User: The target is bacterial single-stranded DNA-binding protein.

Target sequence: MHTSTVKILGAKAVDFKPDDGSGRHYDHVQLFCQIPMDLSQGNSIGNGCETFNWQDSANIKSLRQFKQSDFPIEAQITFDMVTSGKGVKYVVVDVKLPQPSRTT

Starting nanobody, numbered sequentially like the target: QVQLQESGGGLVQAGDSLRLSCTTSGSISRFYSMGWFRQAPGEEREFGASILRSGKTNYADSVKGRFTISRDNAKNTVYLQMNSLKAEDTAVYYCAAEFLPYSGPRDDYDYWGQGTQVTVSS

Predicted structure:
Amino acid sequence: MHTSTVKILGAKAVDFKPDDGSGRHYDHVQLFCQIPMDLSQGNSIGNGCETFNWQDSANIKSLRQFKQSDFPIEAQITFDMVTSGKGVKYVVVDVKLPQPSRTT
Amino acid sequence: QVQLQESGGGLVQAGDSLRLSCTTSGSISRFYSMGWFRQAPGEEREFGASILRSGKTNYADSVKGRFTISRDNAKNTVYLQMNSLKAEDTAVYYCAAEFLPYSGPRDDYDYWGQGTQVTVSS
Repeated sequence: MHTSTVKILGAKAVDFKPDDGSGRHYDHVQLFCQIPMDLSQGNSIGNGCETFNWQDSANIKSLRQFKQSDFPIEAQITFDMVTSGKGVKYVVVDVKLPQPSRTT
Repeated sequence: QVQLQESGGGLVQAGDSLRLSCTTSGSISRFYSMGWFRQAPGEEREFGASILRSGKTNYADSVKGRFTISRDNAKNTVYLQMNSLKAEDTAVYYCAAEFLPYSGPRDDYDYWGQGTQVTVSS
């Protein structure tokens, strides 16, 4: 496991059971995060983006303390990096949020 | 690599109870979801029950009220308690696990066990 400082651009709560007989239940917050690009080759500009799933969807409540103007927010995210036959995956284990702004 | 191993299957009579176990080689708290599926001879594998890392559960209508999925994180084990068993519950039962919510085919989990046979006679 490792912890990184990550800029969260936004978040979306997902709580959804598909009506397809799969038995799946999607129940998480999607974190839309800024990822630094490798600029060393001169063929990239700006930043990349990646989405991480933070289980479960009730976690969106901890983000409601932030105003739109507070984003992007810097958070400490702890990842567990796992491998499977489908490649490397990043599992969010913990998110530590900063103090929200008090200004209007 | 994660390995899943089912146990607890066998031959029972209708109305009996049976508890299946699925033990993992790693911490089960790492999975987004774990579940039990079953496959009767000549049929497609079907969903039975699932449990999210949060502890929330889901069941197929055919087993709802009779089967209970649960987990013991300290033992890295997921259980399926099967009560009031019927002949139509006869199948091979598979444990499955996934690290992330997957949007592909519904049986495309990251890991599957070998399966354990449950046979219910009348």

Every structure and binding outcome here comes from computation rather than experiment.

Is the interaction likely to be reinforced by changing the binder's D to S at position 108 and D to V at position 110?

Advisor: No, likely undermined. In the starting design, both CDR3 aspartates form salt bridges with target K86, and D110 also pairs with target K89. The variant has no reliable pose, but removing negative charge beside these lysines is a plausible cost. The starting design remains the current lead.

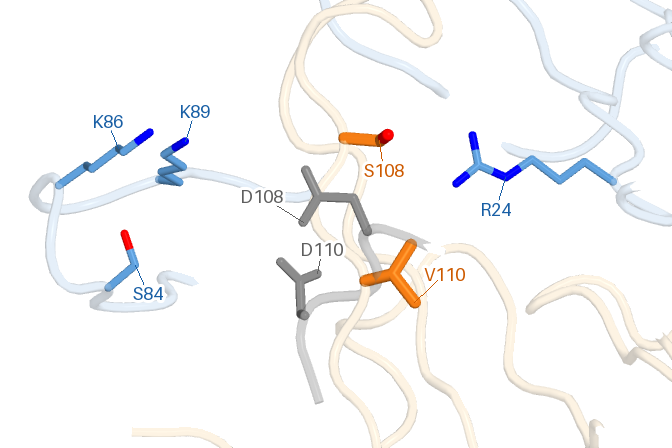
D to S at position 108 and D to V at position 110, with old side chains gray, new ones orange, and target S84, K86 and K89 blue. Each close-up shows one of several predicted models, with close polar atoms joined by dashes; the discussion ignores those that don't recur across predictions.

User: Relative to the current lead, would N to V at position 58 with F to R at position 99 be expected to raise or lower binding?

Advisor: Lower it sharply, most likely. Binder N58 hydrogen-bonds to the backbone of target G23, while binder F99 rests against target V82. The variant cannot be placed confidently. Arginine probably suits that nonpolar contact poorly, though either substitution could contribute.

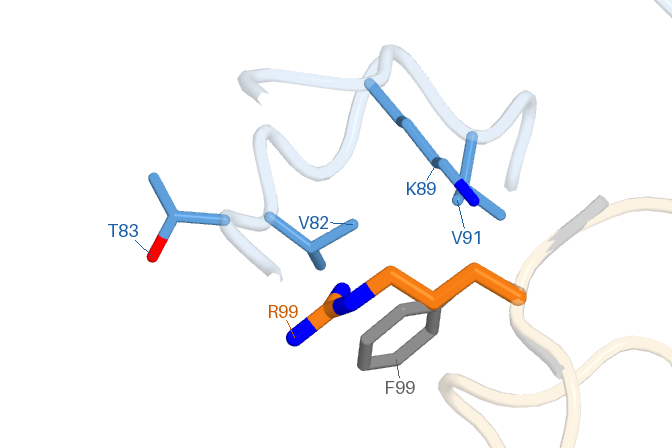
F to R at position 99, overlaid on the earlier pose, with target V82, T83, K89 and V91.

User: If Y to F at position 32 and L to I at position 52 were made, would binding suffer?

Advisor: Yes, predicted binding suffers badly. Binder Y32 in CDR1 hydrogen-bonds to target H28 and the D27 backbone, and binder L52 in CDR2 lies against target H25 and D27. No dependable pose emerges. Phenylalanine lacks the hydroxyl and isoleucine branches closer to the backbone, so both bonding and fit may be affected.

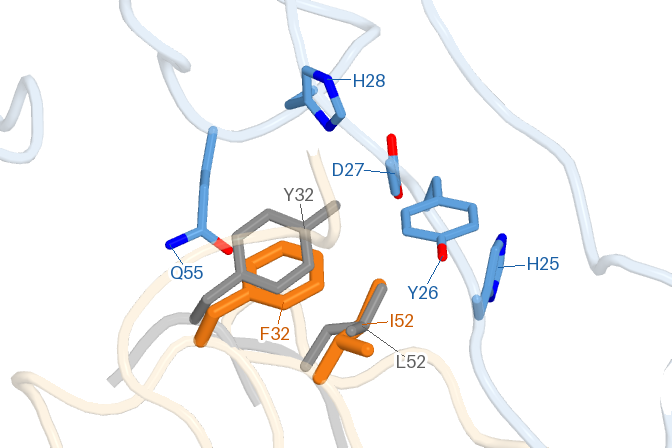
Y to F at position 32 and L to I at position 52, with target H25, D27 and H28.

User: Does R to L at position 53 with S to Y at position 103 tend to improve or spoil binding?

Advisor: It tends to spoil it in the predictions. Binder L53 still touches target Q55, as the arginine does, while binder Y103 only grazes target Y26 and H28. The pair gives up a positive charge and adds a ring that finds little to hold, which may explain the drop.

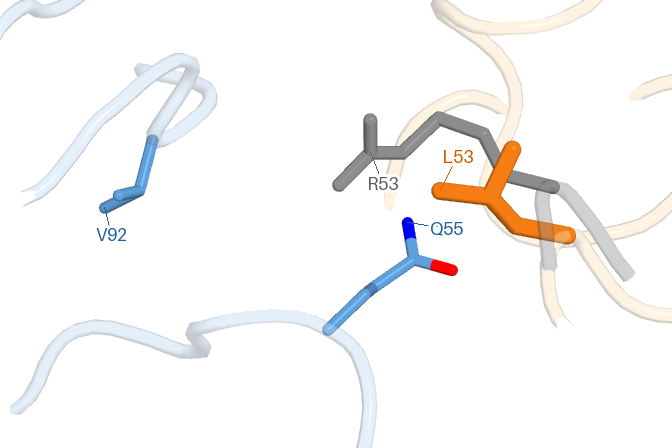
R to L at position 53, with target Q55 and V92.

User: Should I prioritize Y to H at position 32 with R to H at position 106?

Advisor: No particular reason; predicted binding is about the same, so the current lead stays. Binder H32 replaces the tyrosine's hydrogen bonds with its own, to target Q55 and the H25 backbone. Binder H106 loses the arginine's contact with target S22, while binder K56 gains a salt bridge with target D15. Gains and losses seem to cancel.

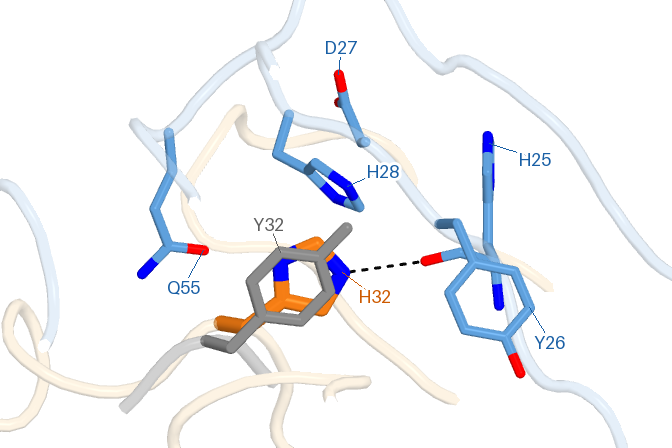
Y to H at position 32, with target H25, Y26, D27 and Q55.

User: I'm deciding whether to order L to V at position 100 with Y to S at position 109. Is it predicted to bind better or worse than the current lead?

Advisor: Worse; modelled binding drops. Binder V100 keeps the leucine's contact with target K89. Binder Y109 lies against target R24, whereas serine there merely brushes target K86. Shrinking these CDR3 side chains probably sacrifices useful surface contact.

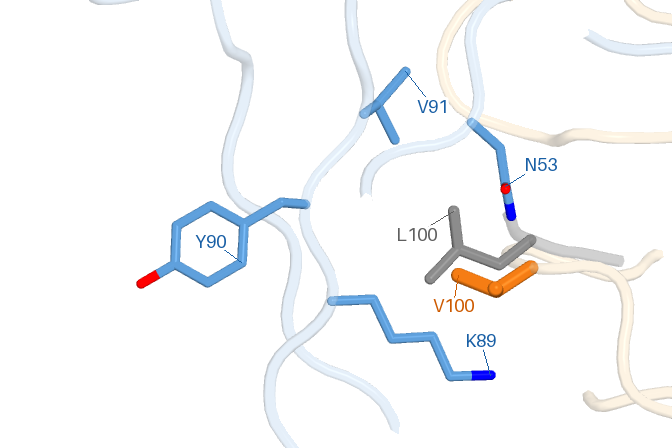
L to V at position 100, with target N53, K89 and V91.

User: Is the interaction likely to be reinforced by L to Y at position 100?

Advisor: Yes, likely reinforced. The tyrosine retains the leucine's contact with target K89, extends to target V91 and N53, and hydrogen-bonds to N53. A larger ring with a polar tip appears to suit this mixed surface, even though binder P101 loses contact with target H28 and N53. This variant becomes the current lead.

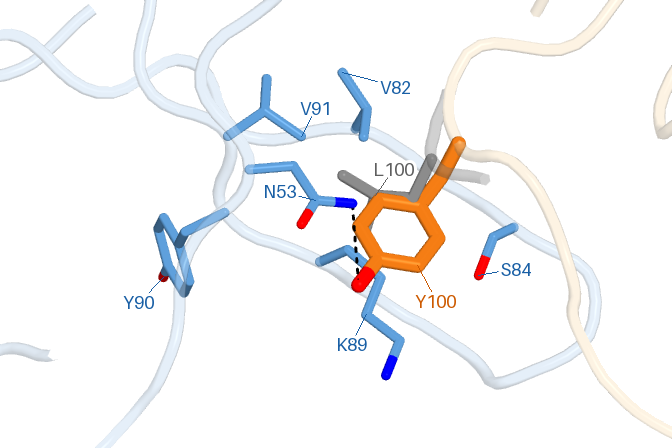
L to Y at position 100, with target N53, K89 and V91.

User: Would K to Y at position 56 be expected to raise or lower binding from there?

Advisor: Lower it greatly, most likely. Binder K56 in CDR2 lies along target H25 and forms a salt bridge with target D27. A neutral, bulky tyrosine cannot reproduce that pairing. This step isolates the lysine's importance, but without a trustworthy pose, the role of charge remains an inference.

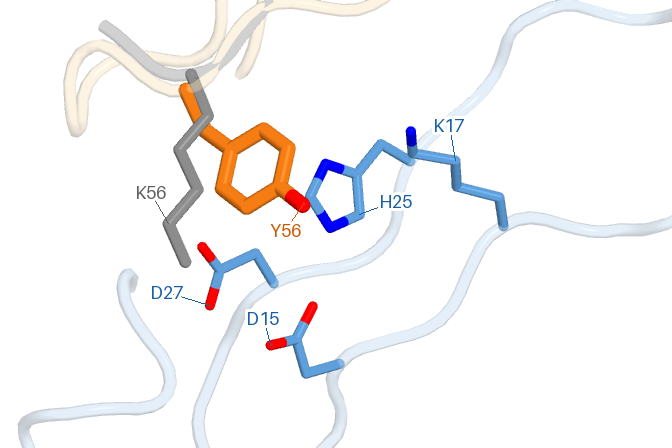
K to Y at position 56, with target D15, H25 and D27.

User: If R to M at position 53 were made, would binding suffer?

Advisor: Yes, binding is expected to suffer. Binder M53 keeps the contact with target Q55 and even adds a hydrogen bond to it through its own backbone, so local contacts don't explain the decline. Farther away, binder Y100 loses target V91, and binder D110 loses its bond to the target G85 backbone.

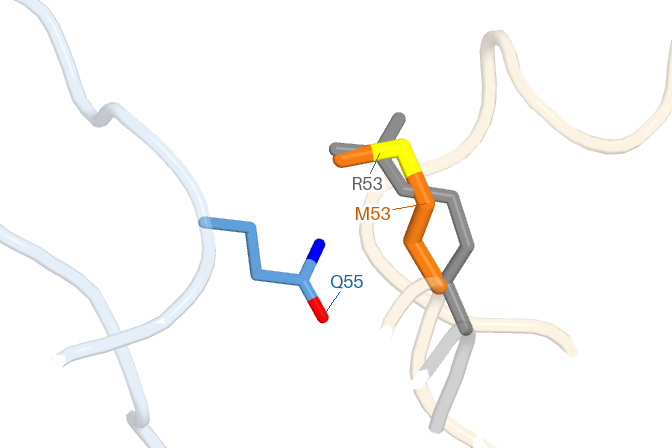
R to M at position 53, with target Q55.

User: Does Y to R at position 100 with Y to G at position 102 tend to improve or spoil binding?

Advisor: It is predicted to spoil it. Binder R100 only skims target T51 and N53, giving up the tyrosine's hold on target N53, K89 and V91. Glycine at 102 removes the ring lying on target S84, G85 and K86, and that position's backbone bonds to target R24 and Y26 also disappear. Either loss could matter.

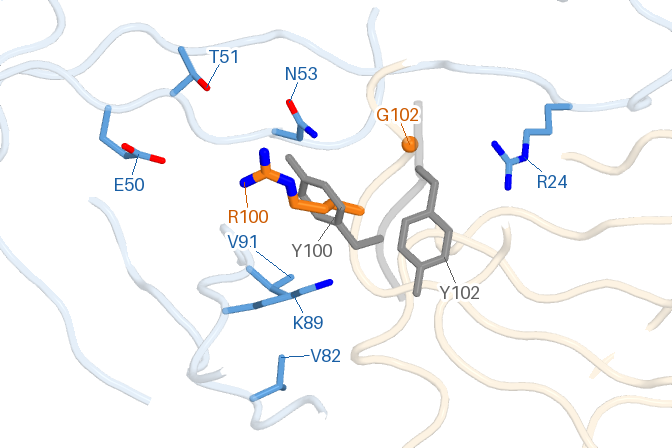
Y to R at position 100 and Y to G at position 102, with target R24, T51 and N53.

User: Should I prioritize E to Q at position 98 with D to Q at position 107?

Advisor: No, deprioritize it; computed binding falls steeply. Binder E98 forms a salt bridge with target R24, which binder D107 just reaches. The variant's placement is uncertain, but neutralizing both acids plausibly weakens CDR3's attraction to that arginine.

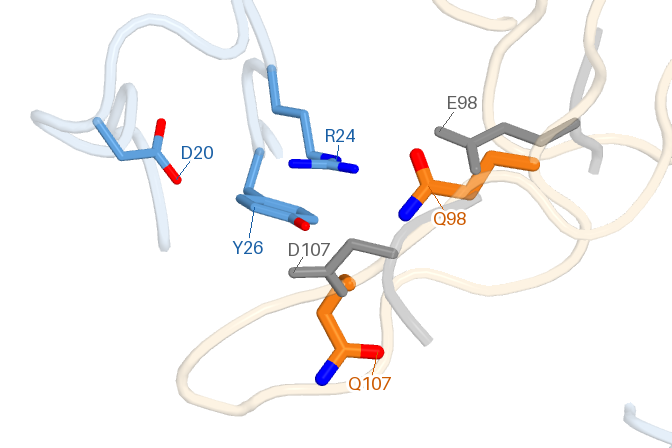
E to Q at position 98 and D to Q at position 107, with target D20, R24 and Y26.

User: I'm considering S to F at position 103 with Y to E at position 111. Is that better or worse than the current lead?

Advisor: Worse; predicted binding drops. Binder F103 settles against target Y26, which the serine hardly reaches, and position 111 makes only marginal contact before and after. Meanwhile, binder Y100 loses target V91 and binder Y102 loses target S84, so the new contact may come at the expense of the rest of CDR3.

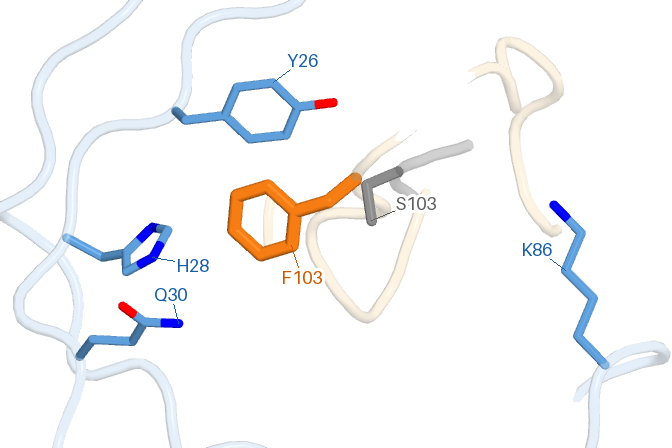
S to F at position 103, with target Y26 and H28.

User: Is the interaction likely to be reinforced by N to F at position 58 with F to K at position 99?

Advisor: No, likely severely undermined, and no convincing pose is found. Phenylalanine cannot make binder N58's side-chain hydrogen bond to the target G23 backbone, and lysine puts a charge where binder F99 meets nonpolar target V82. Both are plausible causes.

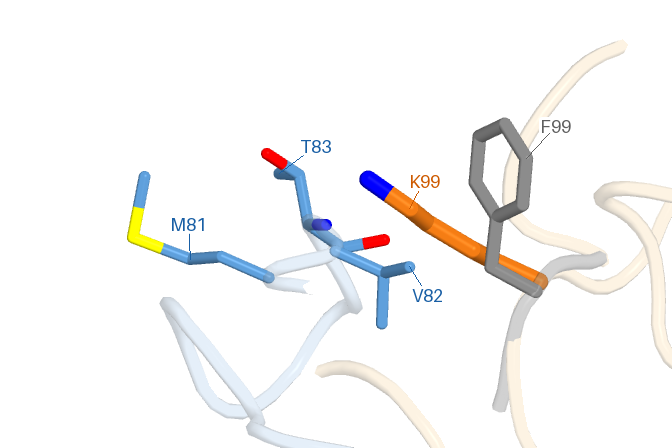
F to K at position 99, overlaid on the earlier pose, with target M81, V82 and T83.

User: Would N to T at position 58 with F to Y at position 99 be expected to raise or lower binding?

Advisor: Raise it, most likely. Binder T58 rests against target G23 without the asparagine's hydrogen bond, and binder Y99 preserves the aromatic contact with target V82. These contacts don't explain the gain, and neither substitution can be credited alone. Both join Y100 in the current lead.

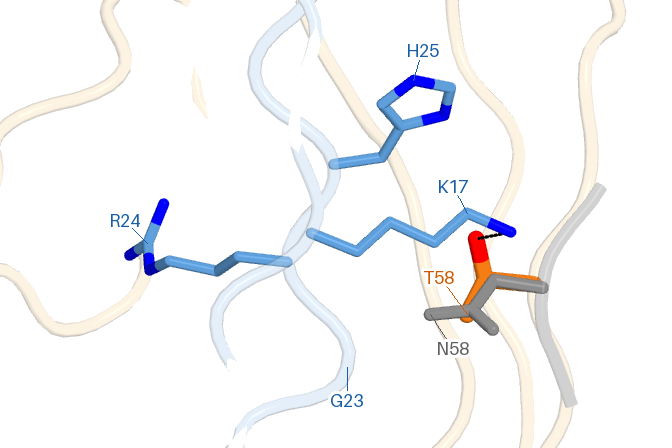
N to T at position 58, with target K17 and G23.

User: If S to H at position 50 and Y to K at position 99 were made, would binding suffer?

Advisor: Yes, modelled binding suffers heavily. Binder S50 hydrogen-bonds to the target G23 backbone, where histidine may be too large, and lysine again displaces the ring beside target V82. No reliable pose is available to check either idea.

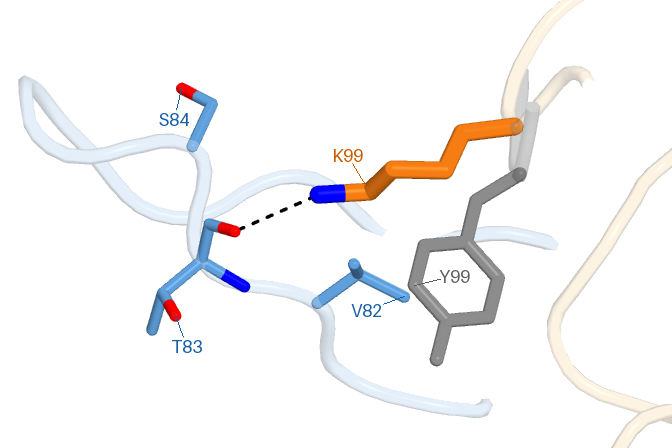
Y to K at position 99, with target V82, T83 and S84.

User: Does Y to F at position 102 with S to D at position 103 tend to improve or spoil binding?

Advisor: It seems to do neither in the predictions, so the current lead is unchanged. Binder Y102 hydrogen-bonds to target S84 and Y26 and leans on target K86 and K89, while F102 makes only glancing contacts. Binder D103 loses the serine's faint touch on target Y26. The contacts leave unclear why this costs so little.

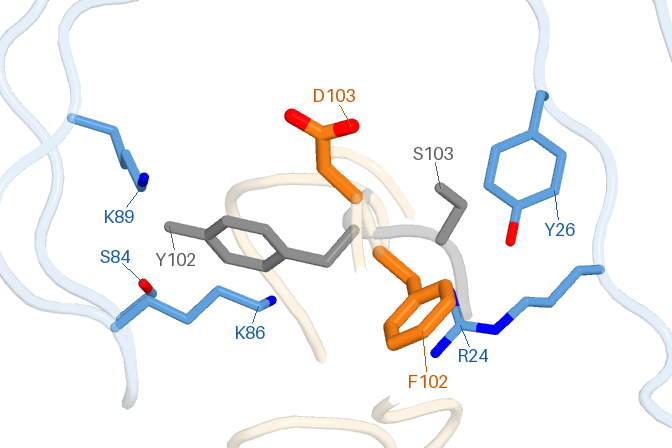
Y to F at position 102 and S to D at position 103, with target Y26, S84 and K86.

User: Should I prioritize Y to L at position 100 with R to P at position 106?

Advisor: Yes, prioritize it; predicted binding rises, and this becomes the current lead. The pose shifts, with binder L100 meeting target H28, N53 and Q55 in place of the tyrosine's N53, K89 and V91. Binder P106 sits against target Y26, whereas the arginine has no stable partner.

Proline restricts the backbone and may favor a different CDR3 arrangement. That could explain why leucine serves here despite tyrosine's earlier advantage, though proline is not tested alone.

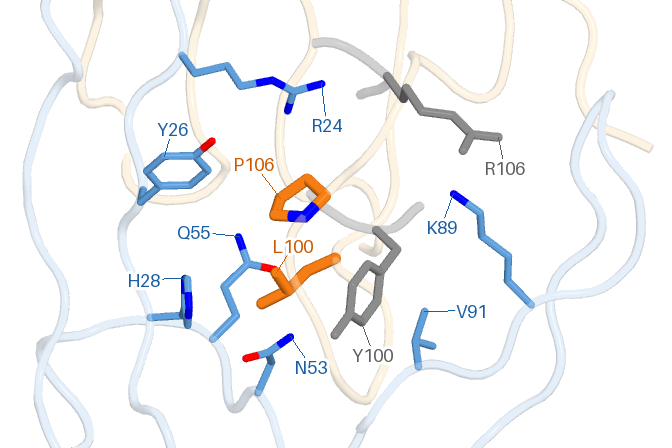
Y to L at position 100 and R to P at position 106, with target Y26, H28, N53 and Q55.

User: I'm deciding whether to order G to A at position 104 with D to W at position 107. Is it predicted to bind better or worse than the current lead?

Advisor: Much worse; expected binding drops sharply. In the current lead, binder G104 hydrogen-bonds through its backbone to target N53, and binder D107 forms salt bridges with target K86 and K89. The variant shifts pose, leaving A104 without steady contact and W107 just grazing target S22 and R24. Lost charge and reduced backbone freedom may both contribute.

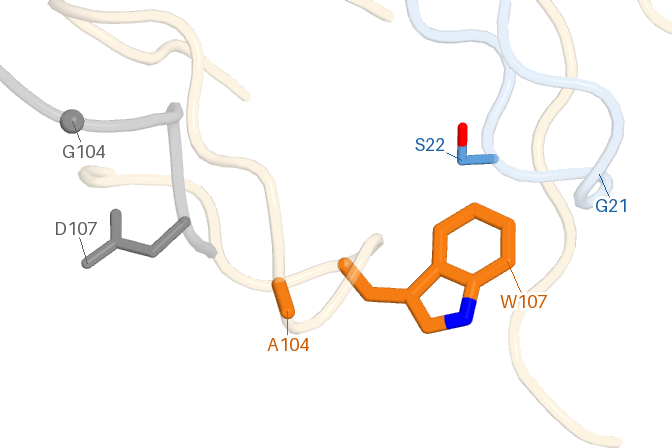
G to A at position 104 and D to W at position 107, with the old binder overlaid on the new pose, near target G21 and S22.

User: Which design is best overall?

Advisor: The one carrying N to T at position 58, F to Y at position 99 and R to P at position 106, with position 100 back to leucine. It is predicted to bind far better than the start, with a confidently modelled interface.

Its sequence: QVQLQESGGGLVQAGDSLRLSCTTSGSISRFYSMGWFRQAPGEEREFGASILRSGKTTYADSVKGRFTISRDNAKNTVYLQMNSLKAEDTAVYYCAAEYLPYSGPPDDYDYWGQGTQVTVSS

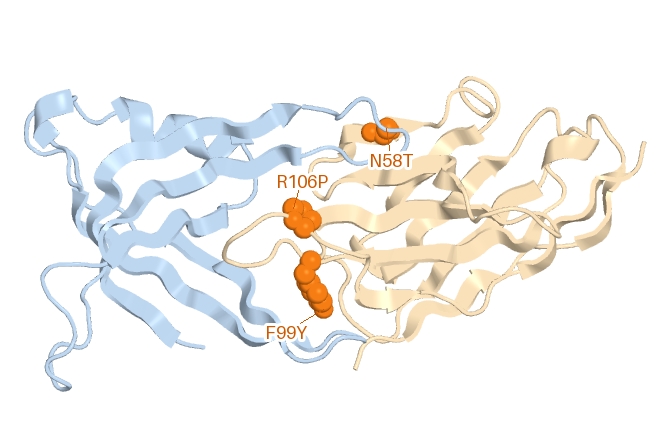
The whole final complex, with the target pale blue, the binder pale orange, and side chains that differ from the start as orange spheres.

User: What does this target want from a binder?

Advisor: The predictions favor matched charges. In the best design, binder R30 pairs with target D80, binder R53 with target D56, and binder K56 with target D15 and D27. In CDR3, acidic E98 faces target R24, D107 faces target K86 and K89, and D110 also meets target K89. Single substitutions support keeping K56 and R53; the case for the others rests on paired substitutions or contacts alone.

They also favor a hydrogen-bonding ring at binder position 32, small polar residues at 50 and 58 beside target G23, and an aromatic at 99 against target V82. Position 100 depends on context: tyrosine is preferred in the earlier pose, while leucine with P106 does best overall. In that arrangement, binder P106 rests on target Y26, and binder Y102 nestles among target F52, F79, Y90 and V91.

The predictions argue against removing the paired charges. With the caveat that these come from double substitutions, they also disfavor a positive charge at 99, bulky residues at 50 or 58, and replacing G104 and D107 together.